# Tuning a nanobody against a Bradyrhizobium AlpA family regulator

The target is an AlpA family transcriptional regulator from Bradyrhizobium, possibly just one domain of it. The site spans a helical face, nearby strands and loops, and a C-terminal tail rich in proline and basic residues.

Target sequence: MSIVFLRLPAVKERTGLKETTIYKGIAERTFPPSIPLTERCVGWREDQIVAWCEAKAEGRAIRFDAPAPAKRKRLRA

Starting nanobody (VHH): QVQLVESGGALVQPGGSLRLSCAASGFISNVRYMRWYRQAPGKEREWVAGMDYVIDPKSYEDSVKGRFTISRDDARNTVYLQMNSLKPEDTAVYYCNVEGSREYWGQGTQVTVSS

A model of the two together, with the target as the first chain:
């Protein structure tokens, strides 16, 4: 099975959500987090977006894991 | 142990401005999200603003959009929340949240908007 990544415009189109609602959901663990693809590019796994849409259509609660960290970036003291 | 320390909370008049700061006391690996939340007395904590460290999109709760700005200073290891046109409804304890390999919370700083 292949993994497909969606960019933010496609995520908004598929879900009908505003960007702010998407990022609020990520913070609350009720929307799938993005995955860093490059230093300046993120994507959402299509299968996780589908799972979110299915849960909403069925009236089920769904939760998602913590977002994938940015491997090359660190916050220093 | 890494700690987040918020500062800059104060009593201000309606229409005033305030800048909150959040500094990390140590190393946080693989940072992805930096966020601000707030909690007014008797209410649940609510998300206010956030930024994705990788692509720098900033997002805001509708009630603060256009008035608040989240930003960062990597040299100072600090996250900011610039709050303009403050209203009494903005009165709350404001919390800094940083998410990377682990999730970190500050202890909060009180903002009171009152004449």
């Amino acid at each position: 099975m292949s993994i497909v990544f969606l960019r933010l415009p496609a995520v908004k189109e598929r879900t009908g959500l505003k960007e702010t609602t998407i990022y609020k959901g990520i913070a609350e663990r009720t929307f799938p987090p993005s995955i860093p693809l490059t230093e300046r590019c993120v994507g959402w796994r299509e299968d996780q977006i589908v799972a979110w849409c299915e849960a909403k259509a069925e009236g089920r609660a769904i939760r998602f894991d913590a977002p994938a960290p940015a491997k090359r970036k660190r916050l220093r003291a | 142990q890494v700690q987040l320390v918020e500062s800059g909370g104060a009593l201000v008049q309606p229409g005033g401005s305030l800048r909150l700061s959040c500094a990390a006391s140590g190393f946080i690996s693989n940072v992805r999200y930096m966020r601000w939340y707030r909690q007014a007395p008797g209410k649940e904590r609510e998300w206010v603003a956030g930024m994705d460290y990788v692509i720098d999109p900033k997002s805001y709760e509708d009630s603060v959009k256009g008035r608040f700005t989240i930003s960062r200073d990597d040299a100072r290891n600090t996250v900011y929340l610039q709050m303009n046109s403050l209203k009494p409804e903005d009165t709350a304890v404001y919390y800094c949240n940083v998410e990377g390999s682990r999730e970190y919370w500050g202890q909060g700083t009180q903002v009171t908007v009152s004449s």

Numbering runs sequentially along each chain rather than following an antibody scheme. All structures and binding outcomes here are computed, and none has been measured. Swaps are always in the binder and are made on the current lead, initially the starting nanobody.

## 1. Tyr33Pro

Tyr33Pro sends predicted binding down. This CDR1 tyrosine lies against target Tyr23, Ile26 and Pro67 and hydrogen-bonds to Ser34. The candidate cannot be placed reliably, but losing both the aromatic ring and its hydroxyl is a plausible cause.

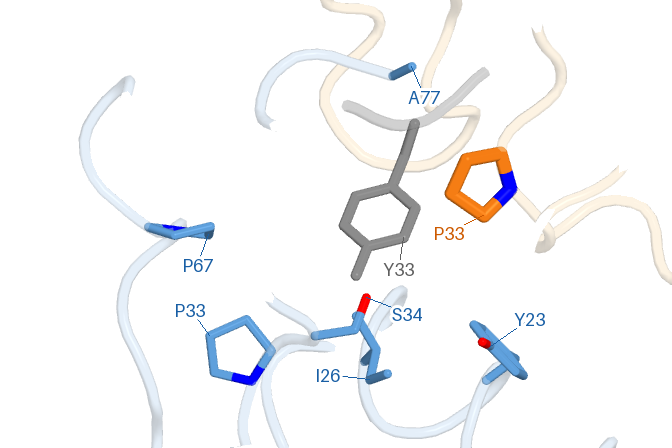
Tyr33Pro near target Tyr23, Ile26, Ser34 and Pro67, with the old side chain gray, the new one orange and target residues blue. These views use one predicted model apiece and draw its polar contacts as dashes; the text goes by what most predictions agree on, which may be fewer bonds.

## 2. Arg32Asn and Tyr33Phe

Together, Arg32Asn and Tyr33Phe are expected to lower affinity. In CDR1, Arg32 hydrogen-bonds to target Ser34 and Ala68. Asparagine has less reach, and phenylalanine lacks tyrosine's hydroxyl. The new pose is uncertain, and either swap could be responsible.

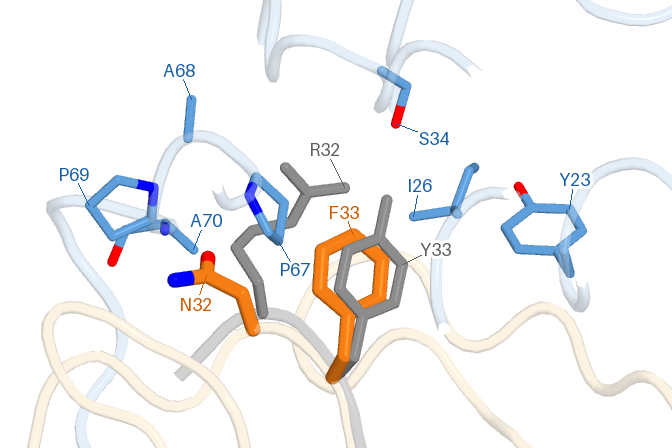
Arg32Asn and Tyr33Phe laid onto the earlier pose, near target Tyr23, Ile26, Ser34 and Ala68.

## 3. Glu103Asn

The Glu103Asn candidate is predicted to be neither stronger nor weaker than the current lead. This CDR3 glutamate only grazes target Arg29, so its charge may matter little here. Where the asparagine sits is unresolved.

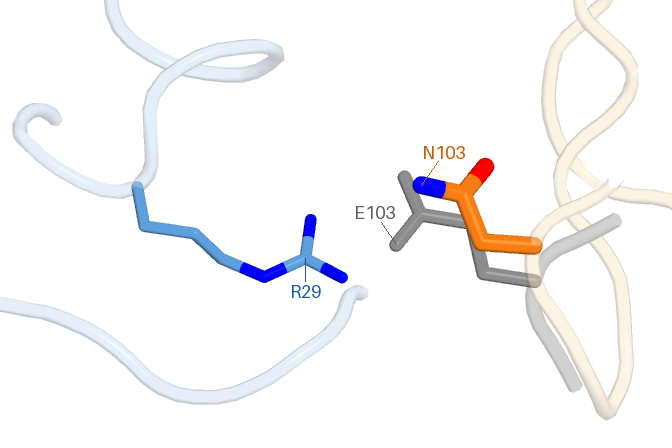
Glu103Asn beside target Arg29.

## 4. Tyr33Lys

Tyr33Lys makes for a worse binder in the model. No dependable pose emerges, but a flexible, charged chain seems a poor substitute for a flat ring against target Tyr23, Ile26 and Pro67.

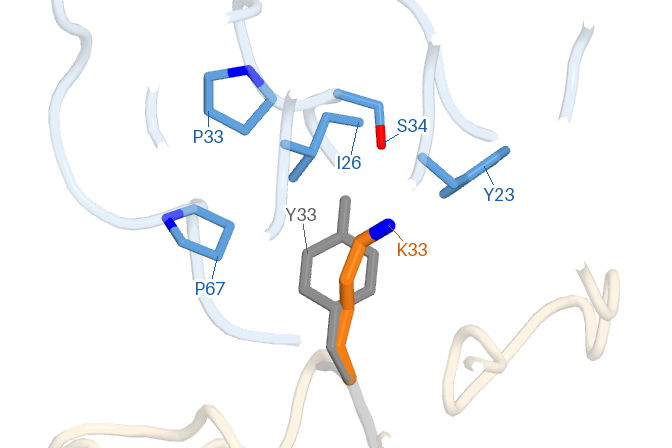
Tyr33Lys laid onto the earlier pose, near target Tyr23, Ile26, Ser34 and Pro67.

## 5. Tyr53Arg

After Tyr53Arg, modelled binding moves neither up nor down. The CDR2 tyrosine rests against target Lys73. Arginine's contacts are uncertain, but putting a positive charge near the basic tail carries no evident penalty.

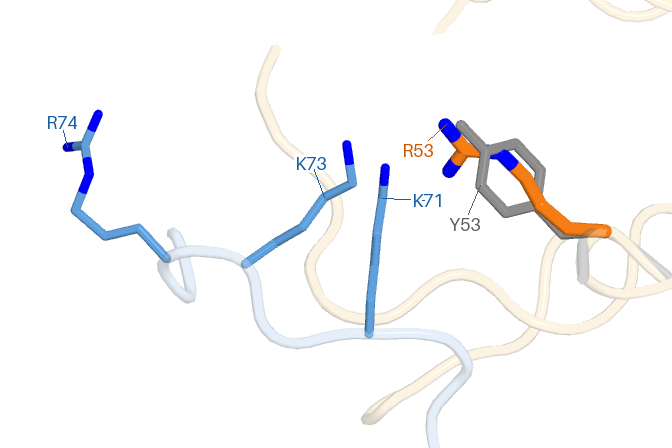
Tyr53Arg near target Lys71, Lys73 and Arg74.

## 6. Asn30Val

Asn30Val leaves predicted binding flat. In CDR1, Asn30 touches target Pro69 and makes a backbone-to-backbone hydrogen bond with Lys73. Valine could keep such a bond, though the pose is too doubtful to confirm it.

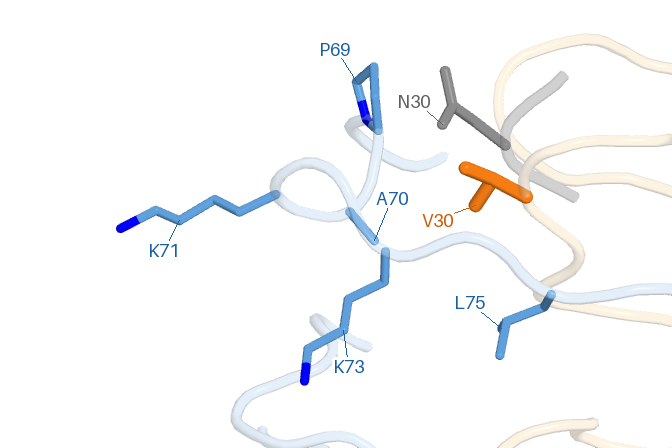
Asn30Val near target Pro69, Ala70 and Lys73.

## 7. Val31Ala

Val31Ala is expected to leave affinity intact. The CDR1 valine leans on target Leu75, whereas alanine merely brushes Ala70 and Lys73. Binder Arg35 also loses its closeness to the like-charged target Arg29. Either the Leu75 contact is worth little or the changes offset each other.

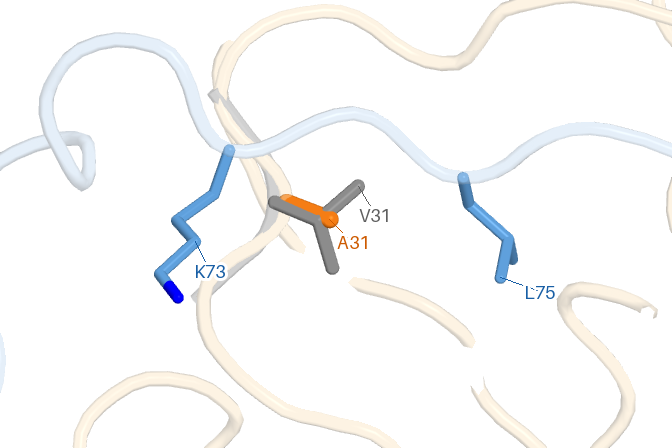
Val31Ala near target Lys73 and Leu75.

## 8. Tyr53Glu

The Tyr53Glu candidate is computed to bind about as well as the current lead. Glutamate keeps the contact with target Lys73 and adds Ala70, but forms no salt bridge, and binder Tyr60 loses its hydrogen bond to target Thr20. With arginine also neutral in effect, charge seems unimportant here.

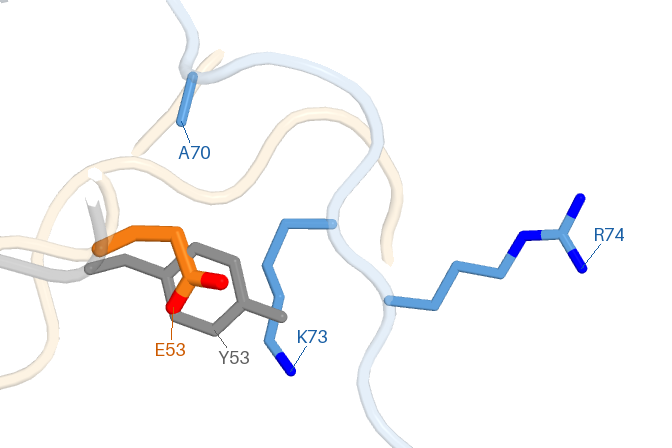
Tyr53Glu near target Ala70, Lys73 and Arg74.

## 9. Ile28Tyr

Ile28Tyr makes for an essentially unchanged binder, by prediction. Ile28 in CDR1 nestles against target Leu75 and pairs with its backbone. Tyrosine's placement is unclear, but backbone pairing needs no particular side chain, which may explain the tolerance.

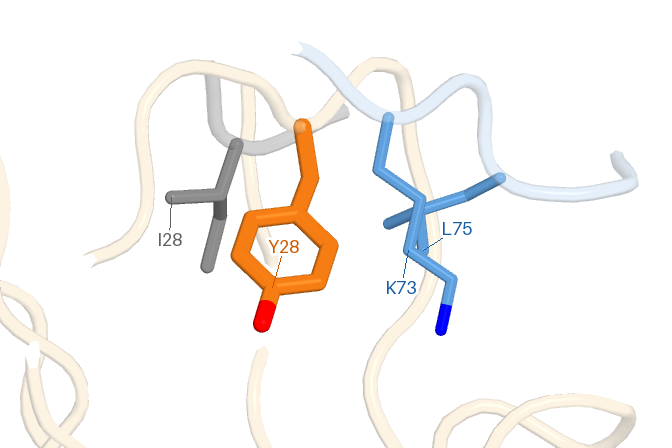
Ile28Tyr near target Lys73 and Leu75.

## 10. Tyr53Leu

Per the model, binding after Tyr53Leu moves upward. Leucine stays against target Lys73 and gains a backbone hydrogen bond to it. Binder Ala24 and Met34 now meet target Leu75, although Tyr33 loses its bond to target Ser34. The compact, nonpolar side chain may let the tail settle better. This candidate becomes the current lead.

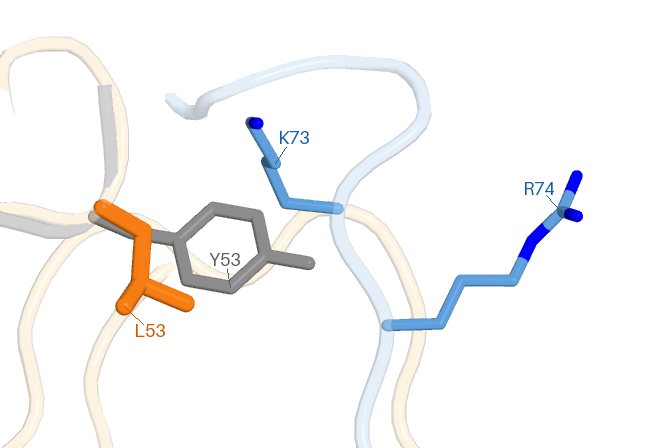
Tyr53Leu near target Lys73 and Arg74.

## 11. Arg35Lys

Arg35Lys takes predicted binding down. Arg35, at the end of CDR1, lies against target Ala27 and near the like-charged Arg29. Lysine keeps the charge, so arginine's shape may be what counts, but there is no trustworthy pose to check.

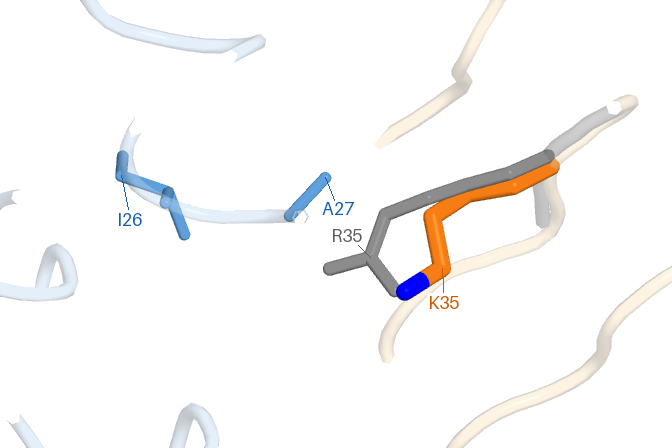
Arg35Lys near target Ile26 and Ala27.

## 12. Asn30Gln and Arg35Ala

Asn30Gln with Arg35Ala is expected to lower affinity sharply. Asn30 bonds to target Lys73 through its backbone, while alanine at 35 removes most of the side chain that meets Ala27. The earlier single swaps make position 35 the likelier cause, but neither change is isolated and the pose is unresolved.

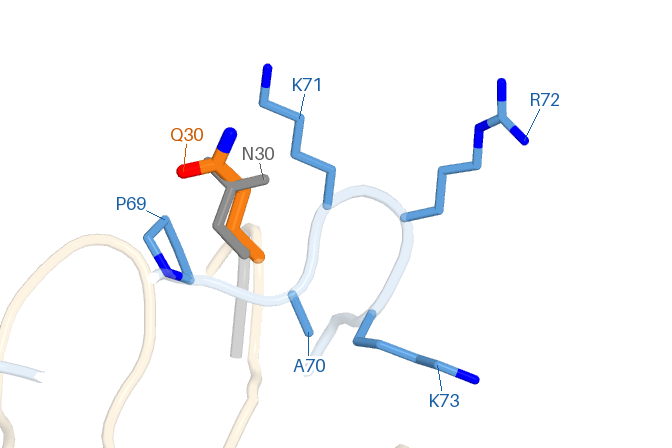
Asn30Gln laid onto the earlier pose, near target Pro69, Ala70 and Lys73.

## 13. Val54Ile and Pro57Ile

The candidate with Val54Ile and Pro57Ile, both in CDR2, is the stronger predicted binder. Ile54 retains target Pro36 and Val42, gives up Ala70 and reaches Arg40 and Cys41. Ile57, like the proline, only skims target Glu19 and Tyr23, now with Leu8 too.

Binder Asp52 gains contact and a hydrogen bond with target Tyr23, while binder Ser59 leaves Tyr23 and Ile55 leaves target Arg40. A snugger hydrophobic fit is plausible, though neither swap can take the credit alone. Both join the current lead.

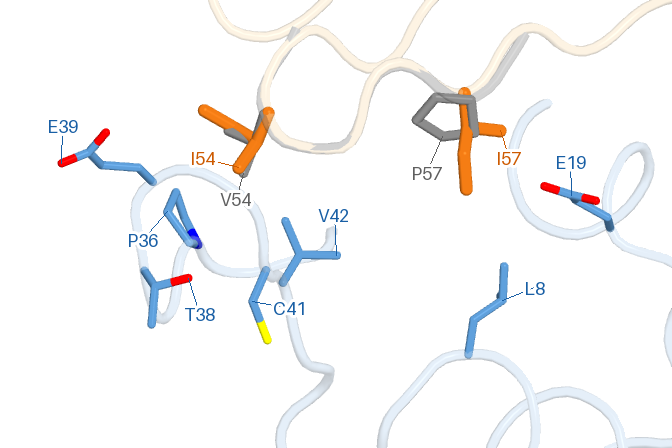
Val54Ile and Pro57Ile, with the old binder laid onto the new pose, near target Leu8, Glu19, Pro36, Cys41 and Val42.

## 14. Glu99Ser

Glu99Ser makes for no real change in modelled binding. The CDR3 glutamate forms a salt bridge with target Arg29 and touches Pro67, while serine holds no lasting contact. Binder Arg32 leaves target Pro36, but binder Asn77 gains target Arg76, and binder Arg35 no longer crowds Arg29. These shifts may compensate, or the bridge may be worth little.

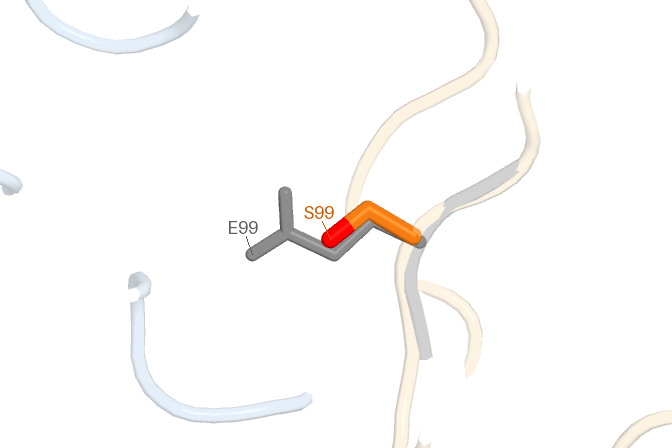
Glu99Ser, with the old binder laid onto the new pose and no target residue close enough to draw.

## 15. Arg35Phe and Ile55Lys

After Arg35Phe and Ile55Lys, computed binding moves steeply downward. A rigid ring replaces the arginine beside target Ala27, and a charge replaces the CDR2 isoleucine against Cys41 and Val42. Either could spoil the fit, and the candidate has no reliable pose.

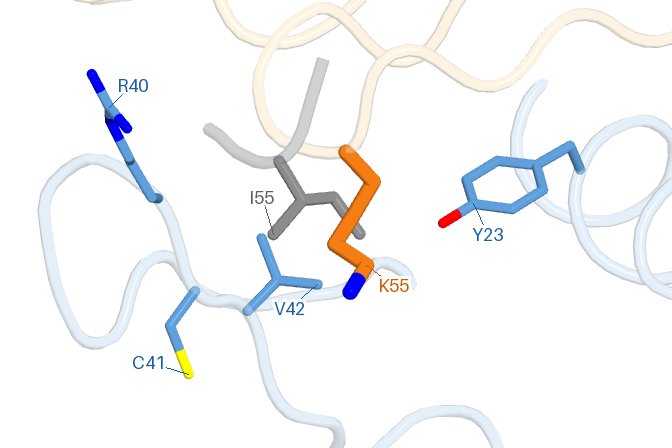
Ile55Lys near target Tyr23, Arg40, Cys41 and Val42.

## 16. Arg32Ser

Arg32Ser sends predicted binding up by a large margin. In the current lead, arginine bonds to the backbone of target Ser34 and presses against Pro36, which serine hardly reaches. Binder Ile57 now settles against target Tyr23, while Tyr60 loses its bond to target Thr20.

These contacts do not readily explain so large a gain, but shedding a bulky, charged side chain may let its neighbors seat better. It also hints that Tyr33Phe was the costly swap in candidate 2, though asparagine need not behave like serine. Arg32Ser is carried forward.

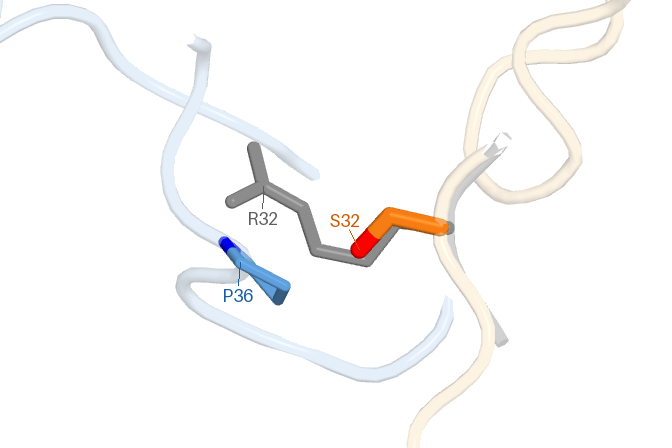
Arg32Ser, with the old binder laid onto the new pose, near target Pro36.

## 17. Ile57Arg

Ile57Arg is expected to lower affinity greatly. Ile57 lies against target Glu19 and Tyr23. Arginine could in principle pair with the glutamate, but its length and charge probably suit this spot poorly. Its actual contacts cannot be assigned with confidence.

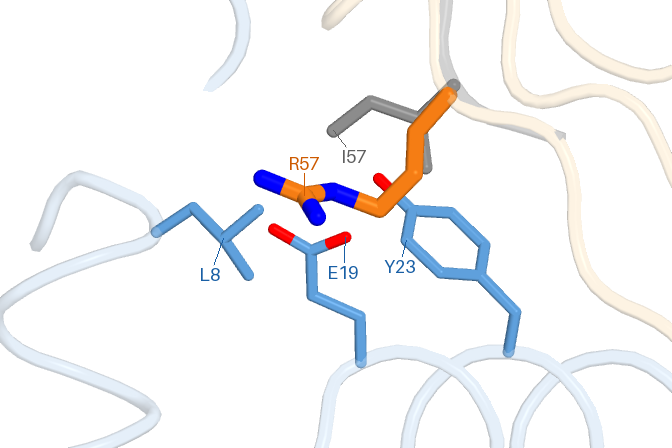
Ile57Arg laid onto the earlier pose, near target Leu8, Glu19 and Tyr23.

## The best design and what this target wants

The best design is candidate 16, carrying Arg32Ser, Tyr53Leu, Val54Ile and Pro57Ile. It is predicted to bind far better than the starting nanobody, with moderate confidence in the modelled interface.

Final sequence: QVQLVESGGALVQPGGSLRLSCAASGFISNVSYMRWYRQAPGKEREWVAGMDLIIDIKSYEDSVKGRFTISRDDARNTVYLQMNSLKPEDTAVYYCNVEGSREYWGQGTQVTVSS

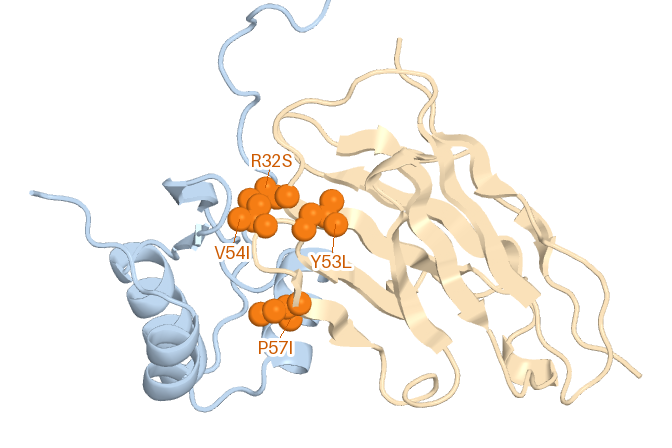
The whole final complex, with the target pale blue, the binder pale orange and side chains that differ from the start as orange spheres.

The predictions favor tyrosine at binder position 33, lying against target Tyr23 and Ile26 and hydrogen-bonding to Ser34. They also favor arginine at 35 against target Ala27, despite the nearby Arg29. Every candidate altering either position fares worse, though some carry a second swap. Position 32 does best with a small serine.

In CDR2, the favored surface is aliphatic: leucine at 53, isoleucines at 54 and 55 over the target strand around Cys41 and Val42, and isoleucine at 57 against Glu19 and Tyr23. Binder Asp52 adds a hydrogen bond to that tyrosine. From the framework, Trp47 covers target Thr20, Lys24 and Ala27, Tyr37 bonds to the Ala27 backbone, and Glu61 pairs with Lys24, although none of these supporting positions is tested.

Binder Glu99 and Glu103 form salt bridges with target Arg29 in the final model, yet each could be replaced in an earlier lead with little predicted effect. Single swaps at 28, 30 and 31 are likewise tolerated, and the target's basic tail is absent from the final contacts. The predictions argue against replacing Tyr33 or Arg35, restoring arginine at 32, or putting a long, positively charged side chain at 57 and possibly 55.